Mutants of an antibody Fv against a staphylococcal PqqD family protein

The target was a PqqD family protein from Staphylococcus: MTLKKNLFVKYRTLNESGFLIKNNQAYQIDEVGILIWENIDGINNEEDIINIVSAKFNKEKKDIESDVKEFIKELYKNKLIE

The starting Fv, numbered sequentially along each chain, was: VH: QVQLVQSGAEVKKPGSSVKVSCKASGGTLRTSLISWVRQAPGQGLEWMGWILPILDLRNYAQKFQGRVIITADESSNTAYMELNSLKSEDTAVYYCAKVYFGNPGEGEGHNGNFFDIWGQGTMVTVSS VL: DIVLTQTPLSLPVSLGDQASISCRSSQSLLGSSGNTNLHWYLQKPGQSPKLLIYKVSNRYSGVPDRFSGSGSGTDFTLKISRVEAEDLGVYFCSQYRFGHPYTFGAGTKLELK

In silico complex, binder last:
Amino acid sequence: MTLKKNLFVKYRTLNESGFLIKNNQAYQIDEVGILIWENIDGINNEEDIINIVSAKFNKEKKDIESDVKEFIKELYKNKLIE
Amino acid sequence: QVQLVQSGAEVKKPGSSVKVSCKASGGTLRTSLISWVRQAPGQGLEWMGWILPILDLRNYAQKFQGRVIITADESSNTAYMELNSLKSEDTAVYYCAKVYFGNPGEGEGHNGNFFDIWGQGTMVTVSS
Amino acid sequence: DIVLTQTPLSLPVSLGDQASISCRSSQSLLGSSGNTNLHWYLQKPGQSPKLLIYKVSNRYSGVPDRFSGSGSGTDFTLKISRVEAEDLGVYFCSQYRFGHPYTFGAGTKLELK
């Protein structure tokens, strides 16, 4: 299943931090979160995102997979993605 | 160097509101990520929310959503936390704290996830 | 919410002793980039908390090298190699992880025997 951003979420960056804004709540994201968010495009699925993170940070998929899955789960939980 | 000075102790009745101030000196509030944390007597610490004034961004802990309003006045270099519909269990010391927010070029991974400067605390007592 | 369980809750010591405080999280705090947002604070009697260690093992500015932090995943430790009178107080661990509120351990009171 491909991942799609919620159209009403705004995205801002400052001082190497990202911020996702929905209903006047801001969610701070780090370098990894920024990469994940920027690659949620309606085309990539969860595995595609895991591969992108693995490649960018030069980490084995087994070492980062659970963290990426948890991050995406929290994006769904907070309705930041559809 | 940066200091956070909070307003004095308050005694409030249930159902009322309190607004605690947090004035920054030796630094600029506008570019600071300011968090509010409370500590009930004999209890641990509980995070309430944060504000980043320069971007006009904020986040409230789910427990306080709808009761807390965090604001900043850049001209007075002061942040505020207002807690509404007070109950006796809101009796606590309320702290403001600066979240570390690294400068560009100081290294990677410097995002705002720990509290490096704390105000002195403000005791708020809620009793009838 | 991520629960941080500190042990012990009270740690009686003599000055000059080595002290060790444990913080265990209810889920892994390991981030994909290798960053772990687990931090330690000291609250001395009548004072606000002060940062000691950030991101598991980094001493904050002005913190003596007798303080050290270690751990990964769910298990973290703060050590004091030689306790001094100024080290007495309550120690808190704290964490941040996306999608969860900041949370703190219940505290460990370091006190004289």
């Amino acid at each position: 299943m491909t991942l799609k951003k919620n159209l009403f979420v705004k995205y801002r960056t400052l001082n190497e931090s990202g911020f996702l804004i929905k209903n006047n709540q801001a969610y701070q994201i780090d370098e990894v979160g920024i990469l994940i968010w920027e690659n949620i495009d309606g085309i990539n699925n969860e595995e595609d995102i895991i591969n992108i993170v693995s490649a960018k940070f030069n980490k084995e998929k087994k070492d980062i997979e659970s963290d990426v899955k948890e991050f995406i789960k929290e994006l769904y939980k907070n309705k930041l993605i559809e | 160097q940066v200091q956070l000075v909070q307003s004095g102790a308050e005694v409030k009745k249930p159902g009322s509101s309190v607004k605690v101030s947090c004035k920054a000196s030796g630094g600029t509030l506008r570019t600071s990520l300011i968090s509010w944390v409370r500590q009930a007597p004999g209890q641990g610490l509980e995070w309430m929310g944060w504000i980043l004034p320069i971007l006009d961004l904020r986040n409230y802990a789910q427990k306080f959503q709808g009761r807390v309003i965090i604001t900043a006045d850049e001209s007075s270099n002061t942040a505020y936390m207002e807690l509404n519909s007070l109950k006796s269990e809101d009796t606590a010391v309320y702290y403001c704290a600066k979240v570390y927010f690294g400068n560009p070029g100081e290294g990677e991974g410097h995002n705002g996830n720990f509290f490096d400067i704390w105000g002195q605390g403000t005791m708020v007592t809620v009793s009838s | 919410d991520i629960v941080l369980t500190q042990t012990p809750l009270s740690l009686p010591v003599s000055l000059g002793d080595q002290a060790s405080i444990s913080c265990r999280s209810s889920q892994s705090l390991l981030g994909s980039s290798g960053n772990t947002n687990l931090h330690w604070y000291l609250q001395k009697p009548g004072q606000s908390p002060k940062l000691l260690i950030y991101k598991v093992s980094n001493r904050y500015s002005g913190v003596p090298d007798r303080f050290s932090g270690s751990g990964s995943g769910t298990d973290f430790t703060l050590k004091i190699s030689r306790v001094e009178a100024e080290d007495l107080g309550v120690y808190f661990c704290s964490q941040y992880r996306f999608g969860h509120p900041y949370t703190f351990g219940a505290g460990t009171k370091l006190e004289l025997k």

All structures and binding outcomes described here were predicted by computation, and none was measured.

The first mutant added heavy-chain G109P, which was expected to make binding no different. Neither glycine nor proline at this CDR-H3 position held a steady contact with the target. Elsewhere, heavy-chain Q65 lost its hydrogen bond to target Q25, and heavy-chain E108 no longer lay near the like charge of target E31. The starting design was kept.

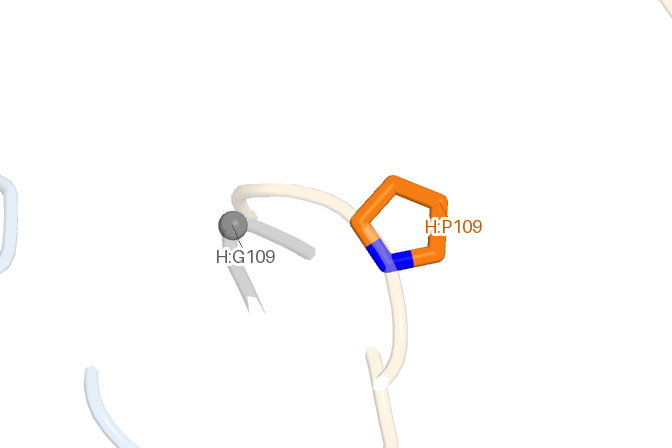
Heavy-chain G109P is shown with the old residue in gray and the new in orange, with no target residue (blue in other close-ups) near enough to draw. Dashes in these pictures mark polar contacts in a single prediction; only those that persist from model to model count as bonds in the text.

Applied to the starting design, heavy-chain L57N was predicted to be highly detrimental to binding. The CDR-H2 leucine had rested against F19, I21 and A26 on the target's strands. The mutant could not be placed reliably on the target, so its contacts were unknown, but a polar amide probably suited this hydrophobic patch poorly. Leucine stayed.

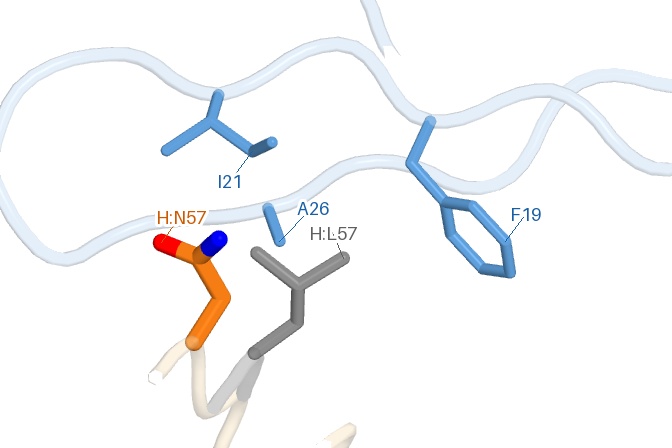
Heavy-chain L57N is shown with target F19, I21 and A26.

Together, heavy-chain G109L and N111I and light-chain F98M greatly reduced predicted affinity and were discarded. In CDR-H3, G109 had made no lasting contact and N111 had only grazed target S17, whereas F98 in CDR-L3 had nestled among target Y27, I29, F71, E74 and L75. Loss of that aromatic ring was a plausible cause, but the mutant gave no dependable model of the complex, and none of these changes was tried alone.

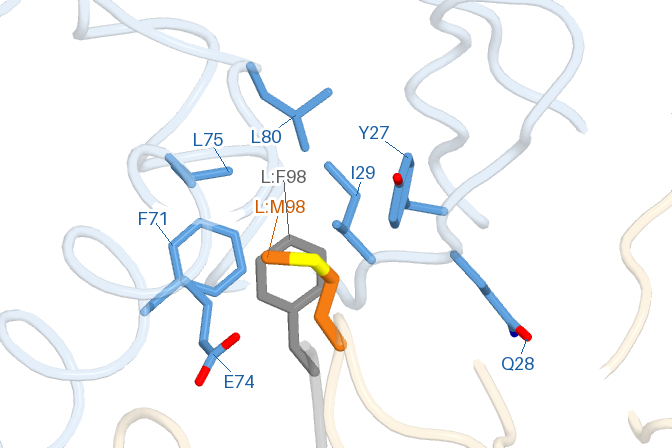
Light-chain F98M is shown with target Y27, Q28, I29, F71, E74, L75 and L80.

Adding heavy-chain G102T and N113H with light-chain R97K was expected to weaken binding. Heavy-chain H113 lay more fully against target Q28 than the asparagine had, but T102 lacked the glycine's backbone hydrogen bond to target N15. Light-chain R97 had formed a salt bridge with target D67, while lysine merely brushed target E70. Either loss could have outweighed the added packing, and the set was dropped.

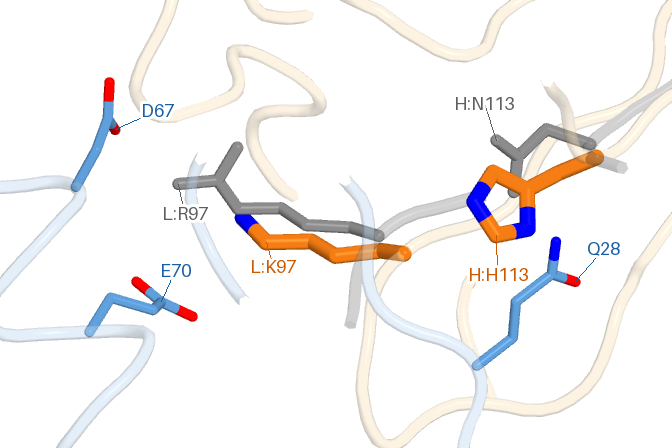
Light-chain R97K and heavy-chain N113H are shown with target Q28, D67 and E70.

Heavy-chain R58Q was predicted to be neutral for binding. The CDR-H2 arginine had shared a backbone-to-backbone hydrogen bond with target A26, whereas glutamine made only glancing contact with target N24, Q25 and A26. Heavy-chain F101 meanwhile gained packing against target S17. The arginine's charge seemed to matter little, and the change was not adopted.

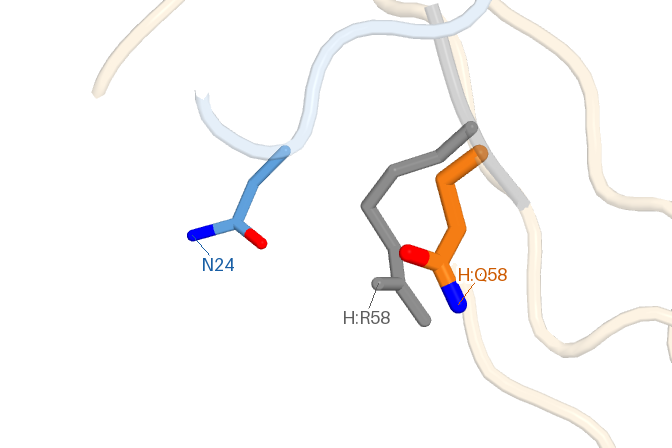
Heavy-chain R58Q is shown with target N24.

The heavy-chain G105N substitution left computed affinity about the same. This CDR-H3 glycine had skimmed target E16, and asparagine found no steady partner. Heavy-chain Q65 lost its hydrogen bond to target Q25, and heavy-chain F101 its packing against target N15, apparently at little cost. The starting Fv remained the best design so far.

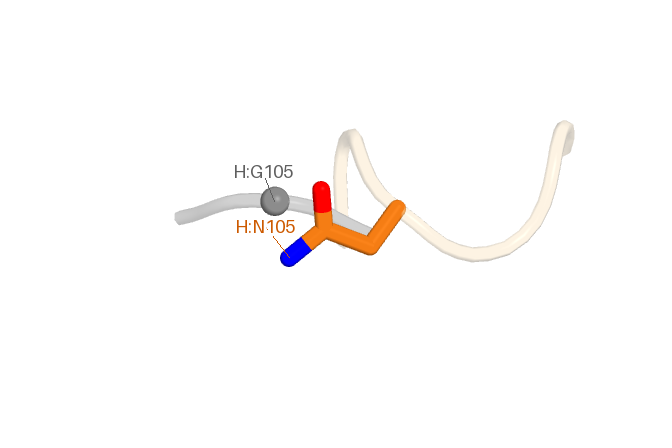
Heavy-chain G105N is shown with the old binder laid onto the new pose and no target residue near enough to draw.

Adding light-chain S32I was expected to make binding tighter. The CDR-L1 serine had sat against V32, I64 and D67 on the target's helices. Isoleucine gave up the side-chain hydrogen bond to D67 but kept the backbone one and the packing, and it also reached target V53. Heavy-chain F101 gained contact with target S17 as well. The larger nonpolar side chain probably filled a hydrophobic recess that serine had left partly empty. This mutant became the best design so far.

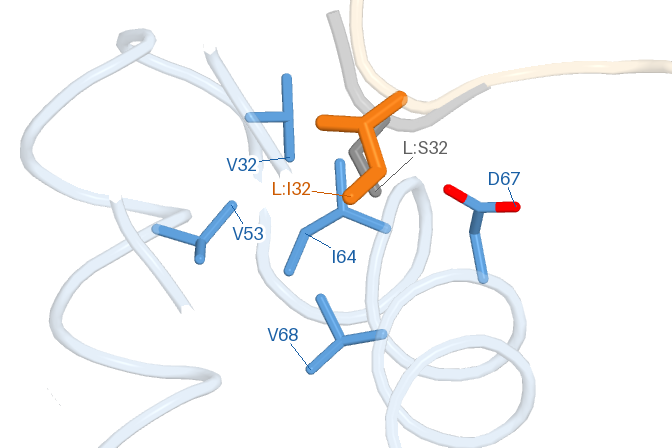
Light-chain S32I is shown with target V32, V53, I64, D67 and V68.

Applied to that design, heavy-chain N59S was predicted to benefit binding. Serine preserved this CDR-H2 position's hydrogen bond to the backbone of target A26 and added one to target Q25, which heavy-chain Q65 no longer bonded. The small hydroxyl side chain may have fitted more closely along the target strand than the amide. The change was carried forward with light-chain S32I.

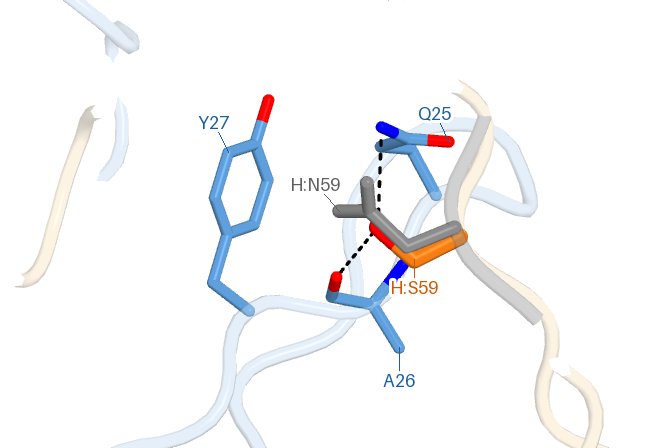
Heavy-chain N59S is shown with target Q25, A26 and Y27.

The heavy-chain F101L substitution reduced modelled affinity and was not kept. The CDR-H3 phenylalanine had pressed against target L14 and N15, while leucine made only faint contact with these and with target S17, F19 and Q28. Heavy-chain L55 also lost its packing against target L14. Hydrophobic character alone appeared insufficient here.

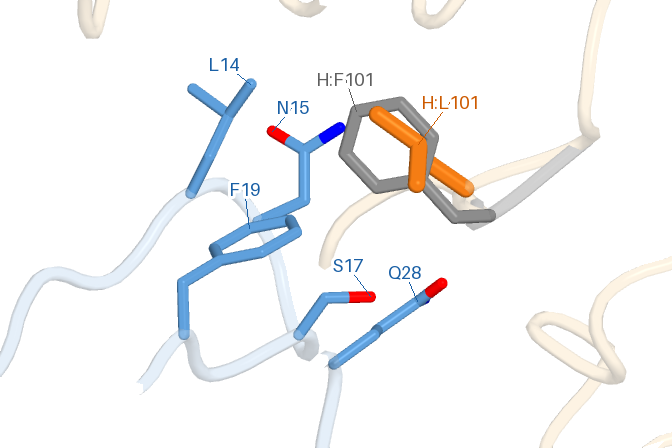
Heavy-chain F101L is shown with target L14, N15, S17, F19 and Q28.

Introducing heavy-chain F101I instead was expected to make binding weaker. Isoleucine still lay against target L14 but no longer against N15, and heavy-chain L55 again lost its hold on target L14. A branched aliphatic group seemed unable to cover the same surface as the flat ring, and phenylalanine was retained.

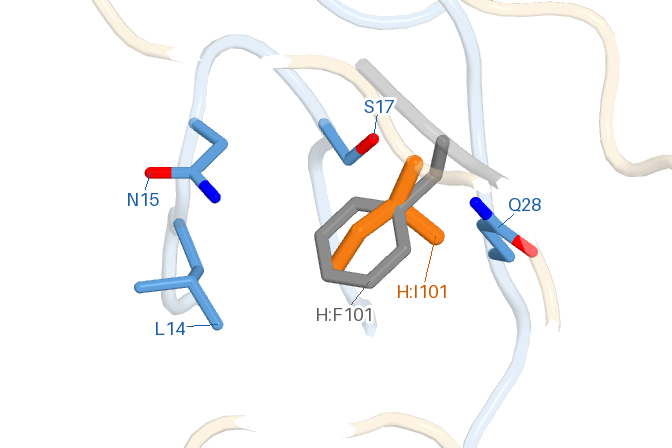
Heavy-chain F101I is shown with target L14, N15, S17 and Q28.

Applied to the best design so far, light-chain R97Y was predicted to impair binding. Tyrosine leaned on target E70, but the salt bridge from CDR-L3 to target D67 was gone. This acidic stretch of helix probably favored a positive charge placed to pair with it, which the earlier lysine had not achieved either. Arginine stayed.

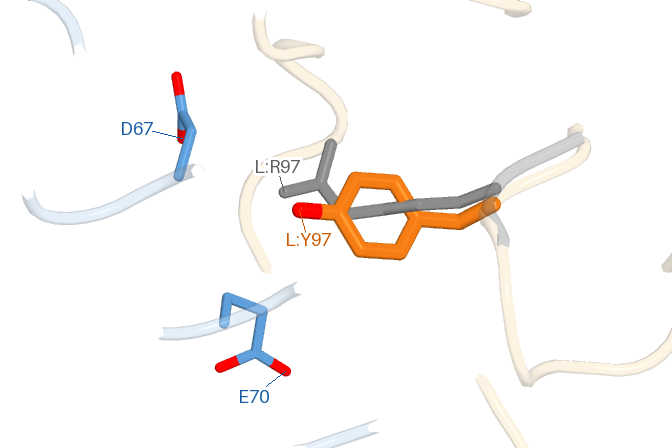
Light-chain R97Y is shown with target D67 and E70.

The heavy-chain F101V substitution lowered predicted affinity and was set aside. Valine lost the ring's packing against target L14 and N15, only grazing N15 and S17. Heavy-chain L55 again lost its packing against target L14, and heavy-chain N113 lost a hydrogen bond to target Q28. All three smaller replacements thus suggested that the ring both covered the target and supported neighboring contacts.

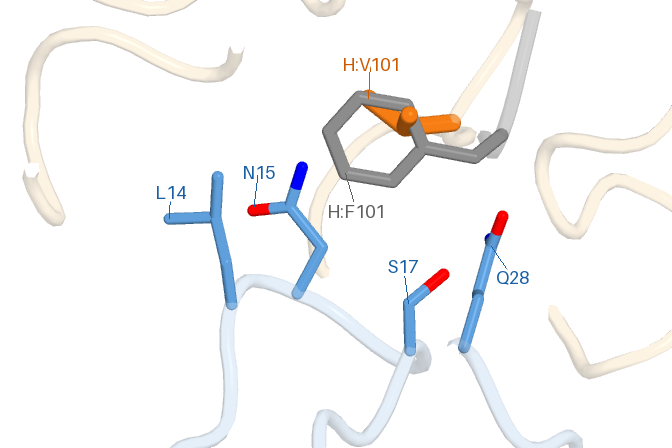
Heavy-chain F101V is shown with target L14, N15, S17 and Q28.

Adding heavy-chain L57I with light-chain L30N and G31S was expected to tighten binding. Isoleucine kept the leucine's contacts with target F19, I21 and A26, consistent with a need for nonpolar bulk there. In CDR-L1, position 30 remained in marginal contact with target D67, while position 31 shifted its light contact from target D67 to D30. These contacts did not explain the gain, and no single change could be credited. All three were carried forward.

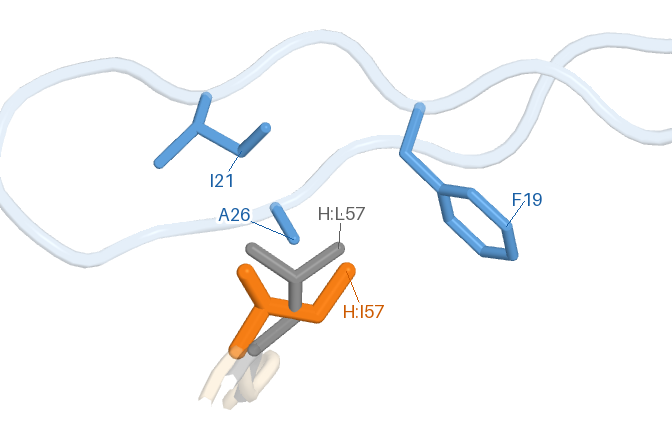
Heavy-chain L57I is shown with target F19, I21 and A26.

Applied together, heavy-chain P104Q and light-chain G99A were predicted to be beneficial for binding. In CDR-L3, alanine settled against target E74, where glycine had only brushed E74 and N78. In CDR-H3, glutamine made less contact with target N15 than proline had. Heavy-chain G102 also lost its backbone hydrogen bond to N15, and heavy-chain L33 and E108 lost packing against target F19 and E31, respectively. The added methyl group may have helped, as might a freer CDR-H3 backbone, but the changes were not tested separately. Both were kept.

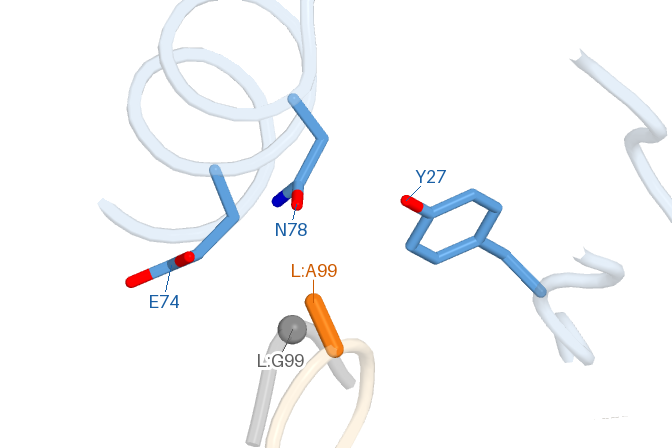
Light-chain G99A is shown with target Y27, E74 and N78.

The light-chain S33L substitution was about neutral with respect to predicted affinity. The CDR-L1 serine had rested against target E31, whereas leucine lay against target V32 and F57. Trading one contact for others apparently brought no net benefit, even though the new ones were hydrophobic, and serine was retained.

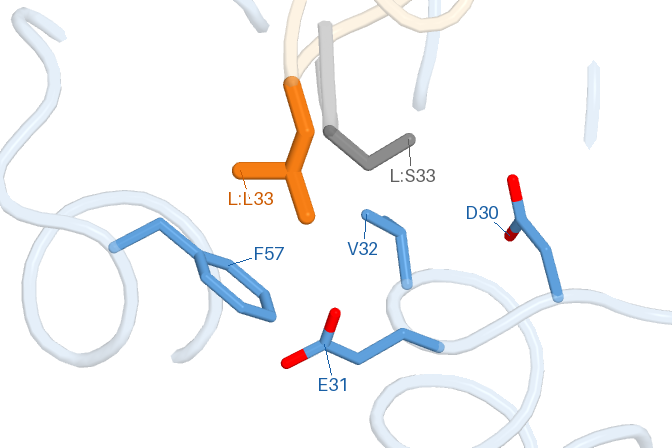
Light-chain S33L is shown with target D30, E31, V32 and F57.

The best design overall carried heavy-chain L57I, N59S and P104Q and light-chain L30N, G31S, S32I and G99A. Its interface was modelled with confidence, and it was predicted to bind far better than the starting Fv.

Its sequence was: VH: QVQLVQSGAEVKKPGSSVKVSCKASGGTLRTSLISWVRQAPGQGLEWMGWILPILDIRSYAQKFQGRVIITADESSNTAYMELNSLKSEDTAVYYCAKVYFGNQGEGEGHNGNFFDIWGQGTMVTVSS VL: DIVLTQTPLSLPVSLGDQASISCRSSQSLNSISGNTNLHWYLQKPGQSPKLLIYKVSNRYSGVPDRFSGSGSGTDFTLKISRVEAEDLGVYFCSQYRFAHPYTFGAGTKLELK

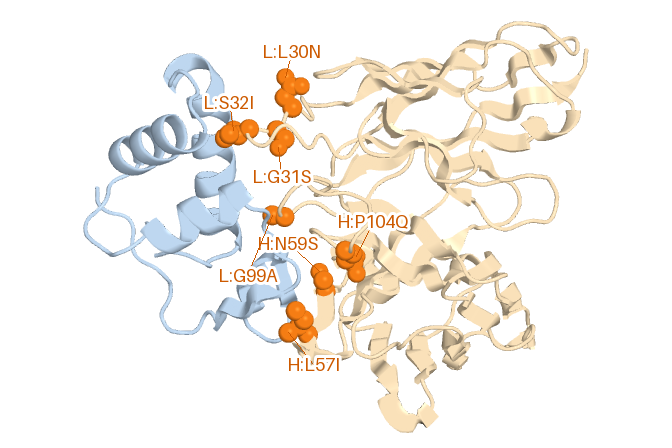
The final complex is shown with the target in pale blue, the binder in pale orange and the side chains that differ from the start as orange spheres.

On the target's strands, the predictions favored hydrophobic cover around F19, supplied by heavy-chain W50, L52, L55, I57 and F101. Of these, position 57 called for a nonpolar side chain, and position 101 preferred its aromatic ring to every aliphatic replacement tried. Beside them, heavy-chain residues 58 to 60 hydrogen-bonded to target Q25 and A26, with serine favored over asparagine at 59.

On the target's helices, the predictions favored light-chain isoleucine at 32 against target V32, V53, F57 and I64, and light-chain arginine at 97, which finally paired with both target D67 and E70. Light-chain F98 and A99 covered the surface around target E74, although the evidence for each came from combined changes. The changes to avoid were a polar residue at heavy-chain 57, a smaller aliphatic one at heavy-chain 101, loss of the salt bridge at light-chain 97 and, less certainly, loss of the ring at light-chain 98. Single changes at heavy-chain 58, 105 and 109 and light-chain 33 offered no predicted gain.